A valine flanked by glutamates sits on a helix of the bacterial enzyme 6,7-dimethyl-8-ribityllumazine synthase, the target here. This helix, the loop after it and the start of another helix form the site for a 63-residue minibinder. All structures and binding effects below are model predictions, and experiments might show something different.

Target sequence: MTKVIEGDFSANTAKFTLVVGRFNSAIVDNLCAGAIDTLRRQGVPEANITVVRVPGAYEMPLAAQRVAAKGGTDAIIALGAVIRGGTPHFDFVAGECSSGLARVSLDHDIPIAFGVLTTDTIEQAVERSGTKAGNKGADVAMTALEMVSLLRNIG

Starting binder: SEPERNARIIAKVVDEQLRARGIHDINEILKIIFKIIDRLEDTIEERGYNPEEVEEAAARELQ

A model of the two together, with the target as the first chain:
Amino acid sequence: MTKVIEGDFSANTAKFTLVVGRFNSAIVDNLCAGAIDTLRRQGVPEANITVVRVPGAYEMPLAAQRVAAKGGTDAIIALGAVIRGGTPHFDFVAGECSSGLARVSLDHDIPIAFGVLTTDTIEQAVERSGTKAGNKGADVAMTALEMVSLLRNIG
Amino acid sequence: SEPERNARIIAKVVDEQLRARGIHDINEILKIIFKIIDRLEDTIEERGYNPEEVEEAAARELQ
């Protein structure tokens, strides 16, 4: 019989740090609210949730690295929005954010749930940030809970 | 899905109308879009998309 190791959403004694961008705040604040609401609905105490604000997505990897290295956080939830608005730097910011966070996650053996919207249009970002279609911040909060549980089960 | 489509349509229409009226700050545009979605999303889900309602809502926000 194949052994299957899975996580669940019961890691509510875990500590979470949200690394939250300030850029595109109308979107990102909704993502942050959705993530916090989701963690609290799953039973995570407010005292176990820390918010670290950064200027934008480019600054997230360094902040996440400091959070991971400090200890006392079981998962990081990165929340931001990078919207292609004709800037030649869109691909650079989005790429450095995603690859930098991936490196921090692996180097420090800590799950980082990627809730940074990287979209071609405003409407794509809007639909994922607190409409009837859903909230990406809520989705990645559930991912963070599951990954904490999963990693504990792997040992 | 239809909720994803409704939100995208509202956002696109409002973005275009605000930019046509000289509003280009993305964060201001986003705030207005979310106000309109909050007001109209239930109506659109029940009755379907009505471009006149979205246009009127956008005009109201510019007062």

The valine is target V126, and the glutamates are E123 and E127. The binder's first helix runs along these residues, with A11 against E123 and V126. Its second helix brings L30, I33 and F34 to a nonpolar patch made of target A26, I27, I122 and V126, then continues toward T131 and K132 in the target's loop. Each trial mutates the best design so far, called the incumbent, and is compared with it.

## Trial 1: I37M

I37M is predicted to leave binding about the same. On the binder's second helix, I37 rests against target T131. The longer, more flexible methionine keeps that contact and also reaches V126, but an added contact need not bring a computed gain. The starting design remains the incumbent.

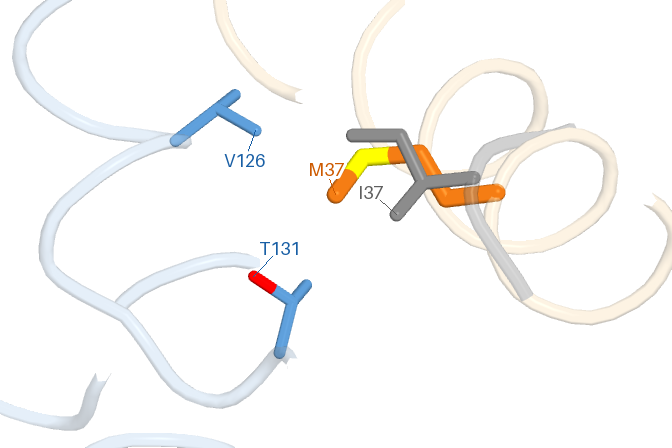
Binder mutation I37M beside target V126 and T131, with the old side chain in gray, the new one in orange and target residues in blue. Throughout, dashed lines are the polar contacts of just the one model drawn; the text counts only contacts that most of the models share.

## Trial 2: A11L

A11L is predicted to impair binding. The alanine on the first helix lies against target E123 and V126, and with leucine there the binder cannot be placed reliably. Alanine offers only a methyl group, so a likely explanation is that the helices approach too closely for a larger side chain. A11 stays.

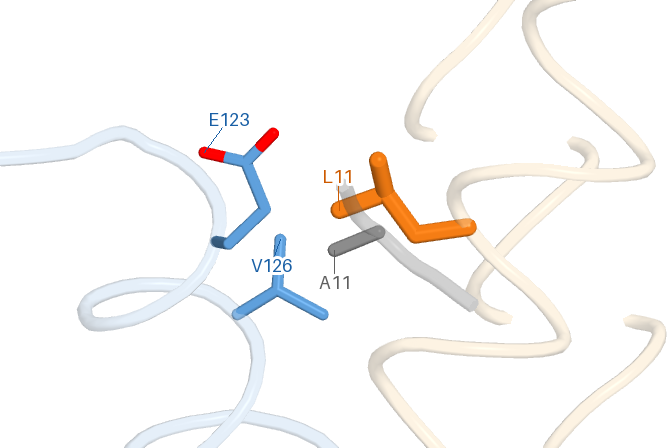
A11L with target E123 and V126.

## Trial 3: R8L+E41A

Together, R8L+E41A are computed to be unfavorable. Binder R8 lies along target E123 and forms a salt bridge with E127, while binder E41 touches T131 and K132 and hydrogen-bonds to the K132 backbone. Neither leucine nor alanine can make those polar interactions, and the variant's position on the target is uncertain. This trial cannot apportion the loss between the mutations, and neither is kept.

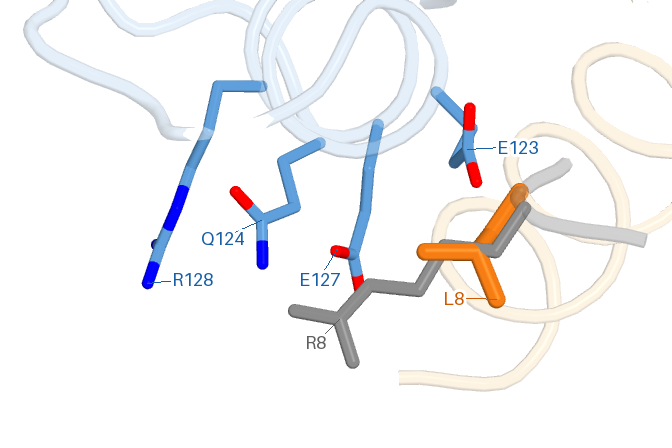
R8L with target E123, Q124, E127 and R128.

## Trial 4: Y49L

Predicted binding is essentially unchanged by Y49L. Position 49 is in a binder loop, where neither tyrosine nor leucine makes lasting contact with the target. A neutral result fits that location, and the incumbent stands.

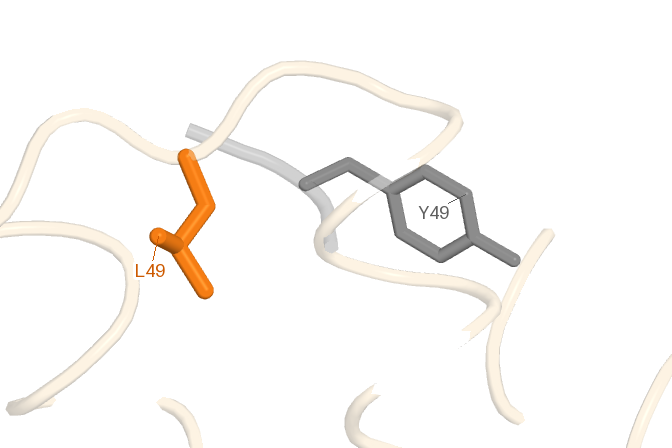
Y49L, with no target residue near enough to draw.

## Trial 5: F34T

The mutation F34T is computed to be unfavorable. The phenylalanine on the second helix spans target I27, V126 and S129, whereas threonine touches only A26. Binder L30 picks up target N24, but E4 and A7 lose E127, and N27 loses its hydrogen bond to the target S25 backbone. A small polar residue probably leaves unfilled the space that the ring covers, so F34 is retained.

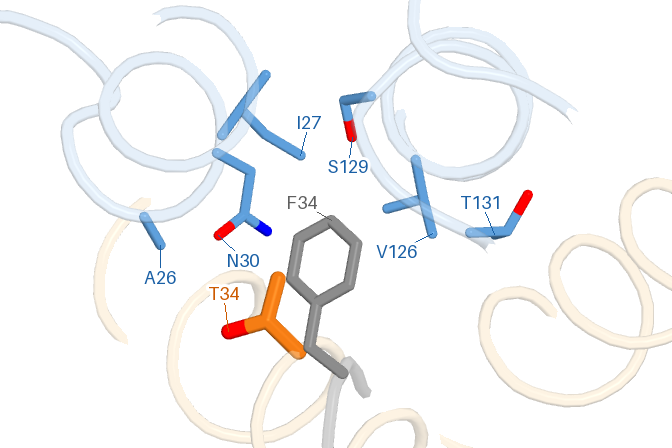
F34T among target A26, I27, N30, V126, S129 and T131.

## Trial 6: E45K

E45K makes little difference to predicted binding. The glutamate on the second helix forms a salt bridge with target K132, while lysine has no steady partner. The first helix adjusts too: P3 trades target K132 for T131, and E4 reaches G134 and escapes its like-charge approach to E127. The salt bridge may be worth little, as exposed ones often are, or these shifts may offset its loss. The mutation is not adopted.

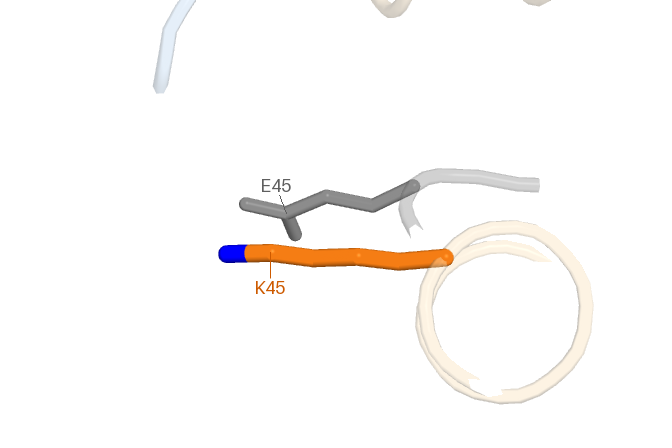
E45K, with the old binder overlaid on the new pose and no target residue close enough to show.

## Trial 7: A11R+D42Y

A11R+D42Y is predicted to impair binding severely. Arginine puts a long side chain where binder A11 meets target E123 and V126, and tyrosine removes the salt bridge from binder D42 to K132. No dependable binding arrangement emerges. Crowding at position 11 would agree with trial 2, though the pair does not separate the effects. Both mutations are discarded.

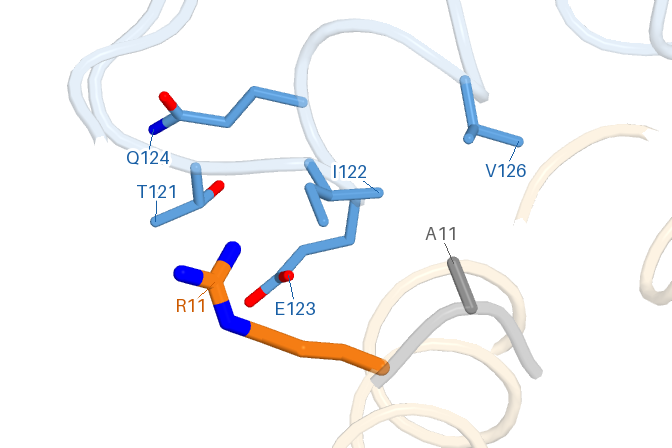
A11R laid onto the earlier design's pose, with target T121, I122, E123, Q124 and V126.

## Trial 8: D15N+D42E

The combination D15N+D42E is computed to be roughly neutral. On the first helix, D15 holds a negative charge near target E123. Asparagine removes it and brushes I122 and E123, and binder K12 now meets E123. On the second helix, the D42 salt bridge to target K132 gives way to a glancing glutamate contact. A gain and a loss may be cancelling, and the incumbent is unchanged.

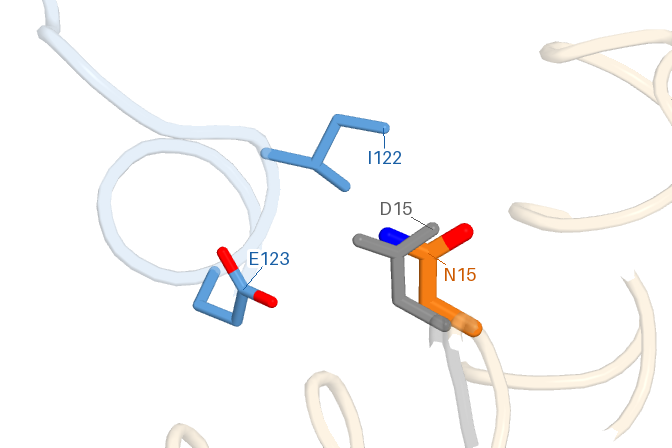
D15N from the double mutant, next to target I122 and E123.

## Trial 9: D15N

On its own, D15N is predicted to improve binding. Asparagine is close to aspartate in size but uncharged, which plausibly relieves repulsion from target E123. It settles against I122, and binder K12 again contacts E123. Comparison with trial 8 suggests that D42E masked this benefit: even a swap that preserves charge can disturb a salt bridge by changing its reach. The D15N design becomes the incumbent.

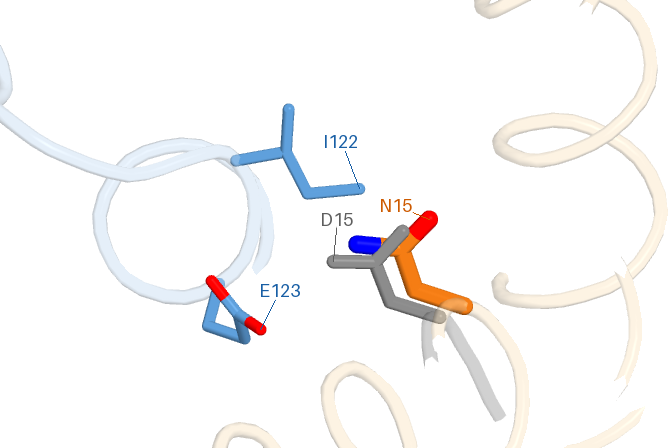
D15N alone, next to target I122 and E123.

## Trial 10: N15I

N15I is computed to be unfavorable. Where asparagine rests on target I122, isoleucine finds no stable contact, and the binder adopts a different pose. Removing the negative charge is apparently only part of the requirement, and a polar group seems better suited to this spot beside E123. N15 stays.

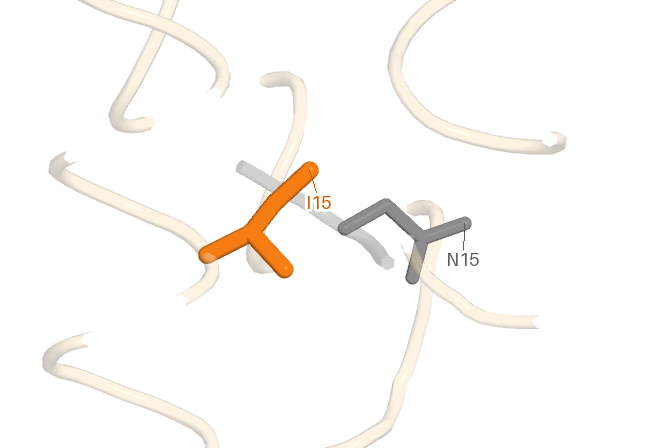
N15I, with the old binder superimposed on the new pose and no target residue within drawing range.

## Trial 11: A11V

Binding is predicted to suffer with A11V. Valine still touches target E123 and V126, but other binder residues lose their partners: K12 leaves E123, L30 leaves I122 and I33 leaves V126. Even this modest increase in bulk seems to wedge the surfaces apart. The incumbent keeps its alanine.

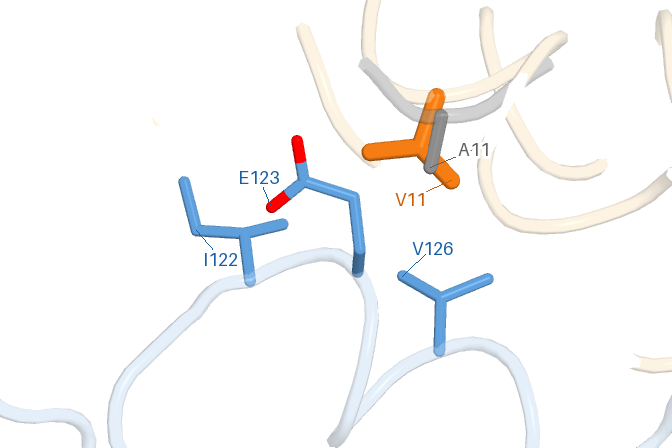
A11V against target I122, E123 and V126.

## Trial 12: I33N

I33N is computed to be strongly unfavorable. The isoleucine on the second helix sits against target V126, and the asparagine variant has no well-defined placement. A valine side chain offers an amide nothing to hydrogen-bond with, so losing the hydrophobic match is a plausible cause. The mutation is dropped.

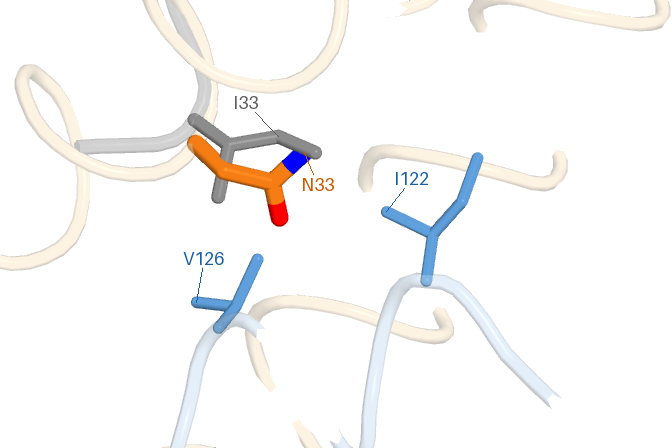
I33N near target I122 and V126.

## Trial 13: A11H

A11H is predicted to impair binding greatly. A rigid ring replaces the methyl group facing target E123 and V126, and the binder's location again becomes uncertain. Histidine could in principle hydrogen-bond to a glutamate, but as with leucine and valine, there appears to be too little room. A11 remains.

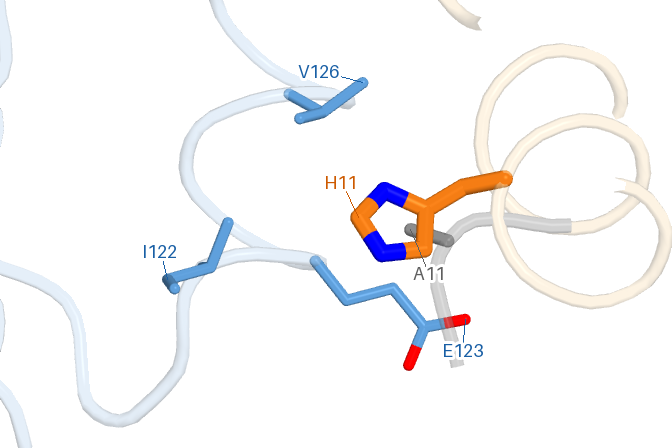
A11H with target I122, E123 and V126.

## Trial 14: E41S

For E41S, the computed effect is unfavorable. Binder E41 lies against target T131 and K132 and hydrogen-bonds to the K132 backbone, whereas serine only grazes K132. Binder N15 gains a hydrogen bond to E123, but P3, A7 and N27 lose contact with target K132, E127 and N24, respectively. Serine is presumably too short to hold the loop, a problem alanine would share in trial 3. E41 is kept.

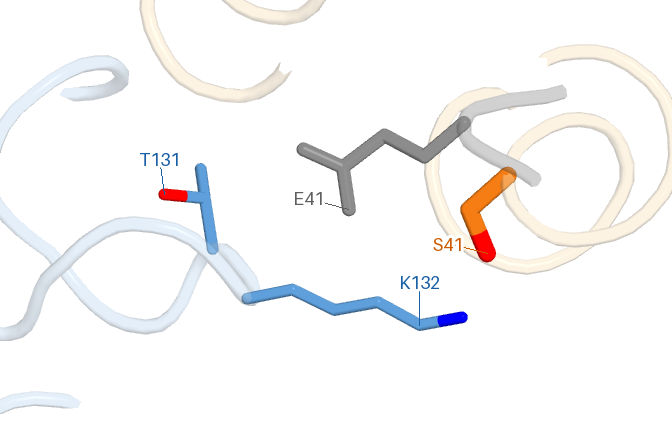
E41S beside target T131 and K132.

## Trial 15: F34Y

F34Y is predicted to improve binding by a large margin. Tyrosine preserves the ring's contacts with target I27 and V126, adds N30 and G130, and forms a hydrogen bond to S129. Elsewhere, binder N15 hydrogen-bonds to E123, E4 reaches G134, P3 moves from K132 to T131, and A7 loses E127 and T131.

This part of the target is a nonpolar patch with a polar rim. Tyrosine probably suits it by covering the patch while its hydroxyl reaches the rim, whereas the threonine of trial 5 has a hydroxyl but lacks the bulk and length. The new incumbent carries D15N+F34Y.

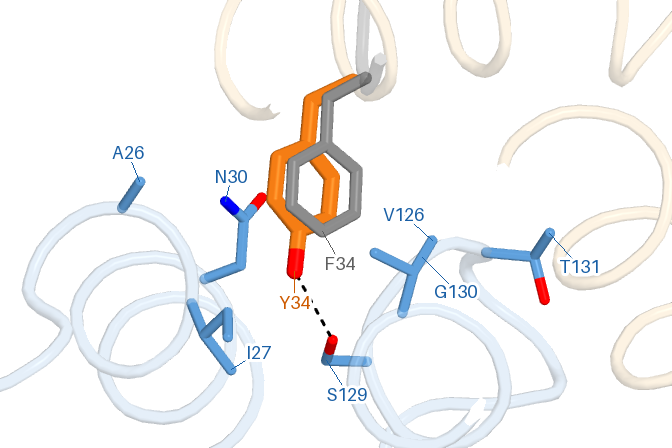
F34Y among target A26, I27, N30, V126, S129, G130 and T131.

## Trial 16: A11R

Tested alone, A11R is computed to be highly unfavorable. The alanine's fit against target E123 and V126 gives way to a complex that cannot be modelled with confidence. Arginine's charge complements E123, but that is unlikely to help if the side chain does not fit. A11R could therefore account for trial 7, leaving the effect of D42Y unknown. The incumbent holds.

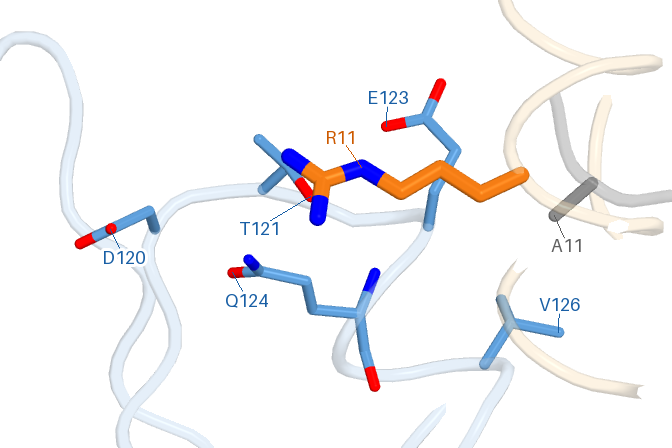
A11R overlaid on the earlier design's pose, with target D120, T121, E123, Q124 and V126.

## Trial 17: I33L

I33L is predicted to impair binding sharply. Leucine touches target V126 just as isoleucine does, and the only contact lost is between binder P3 and target T131. These contacts do not explain so large an effect. Taken with I33N, the result suggests that isoleucine's shape matters as well as its hydrophobicity, and I33 stays.

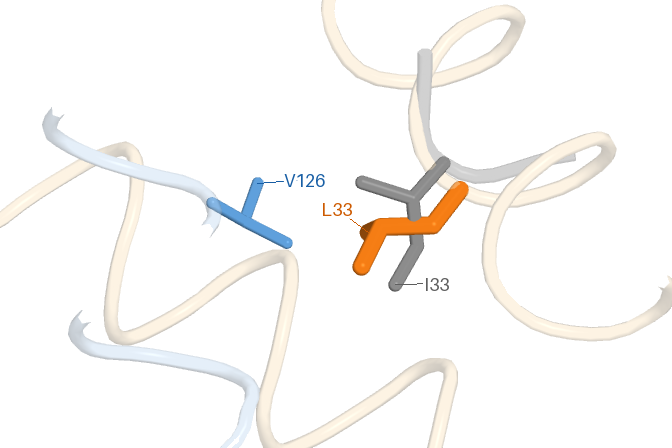
I33L facing target V126.

## Trial 18: R8L+I26K

R8L+I26K is computed to be favorable. On the first helix, leucine gives up the arginine's salt bridge to target E127 but still lies against E123 and E127, probably along their nonpolar stems. On the second helix, lysine makes fuller contact with target I122 than isoleucine did. Binder K12 and N15 also gain packing contacts with E123.

Neither mutation is isolated, so the credit belongs to the pair. The salt bridge appears dispensable in this background, which points tentatively to E41A as the problem in trial 3. Both mutations join the incumbent.

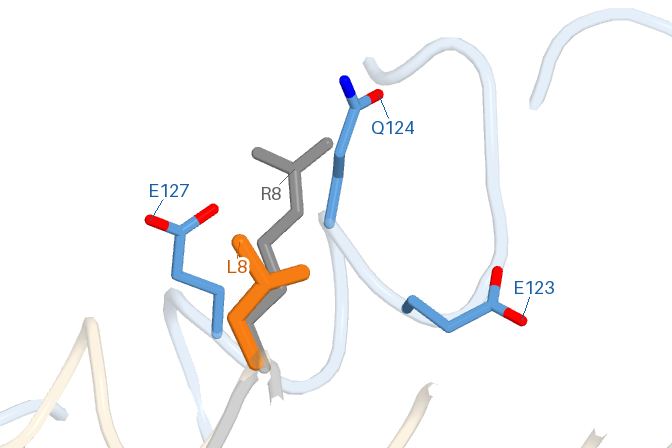
R8L alongside target E123, Q124 and E127.

## Trial 19: R5E

With R5E, predicted binding hardly moves. Neither residue at this first-helix position engages the target consistently, although binder A7 gains a contact with V126. The charge reversal seems too far from the interface to matter, and it is not carried forward.

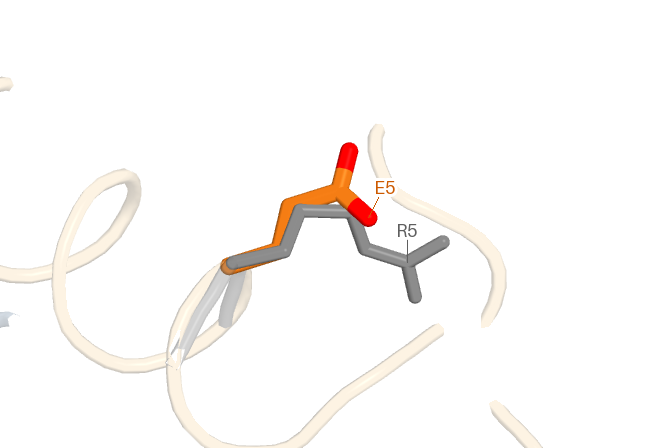
R5E, with no target residue close enough to appear.

## The final design

The best design carries R8L+D15N+I26K+F34Y. It is predicted to bind far better than the starting design, and its interface is modelled with confidence.

Final binder: SEPERNALIIAKVVNEQLRARGIHDKNEILKIIYKIIDRLEDTIEERGYNPEEVEEAAARELQ

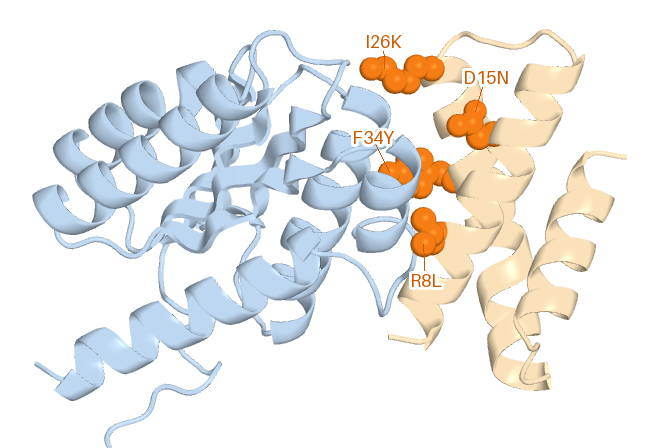
The whole final complex, with the target in pale blue, the binder in pale orange and the side chains that differ from the start as orange spheres.

The predictions favor a closely fitted nonpolar core around target V126. Binder position 11 needs to stay small, as alanine outperforms every larger residue tried. Position 33 favors isoleucine, even over leucine. Position 34 does best with tyrosine, which covers I27 and V126 and hydrogen-bonds to S129. L30 completes the core against target A26, I27 and I122, though no trial varies it.

Around that core, the predictions favor a neutral polar residue at position 15, where asparagine hydrogen-bonds to target E123. They also favor glutamate at 41, which reaches the K132 backbone, and probably aspartate at 42 for the K132 salt bridge. Leucine at 8 and lysine at 26 are supported as a pair, while the changes tried at 5, 37, 45 and 49 have little computed effect. The changes to avoid are added bulk at 11, an acidic or branched hydrophobic residue at 15, a polar or reshaped side chain at 33, loss of the ring at 34 and shortening at 41.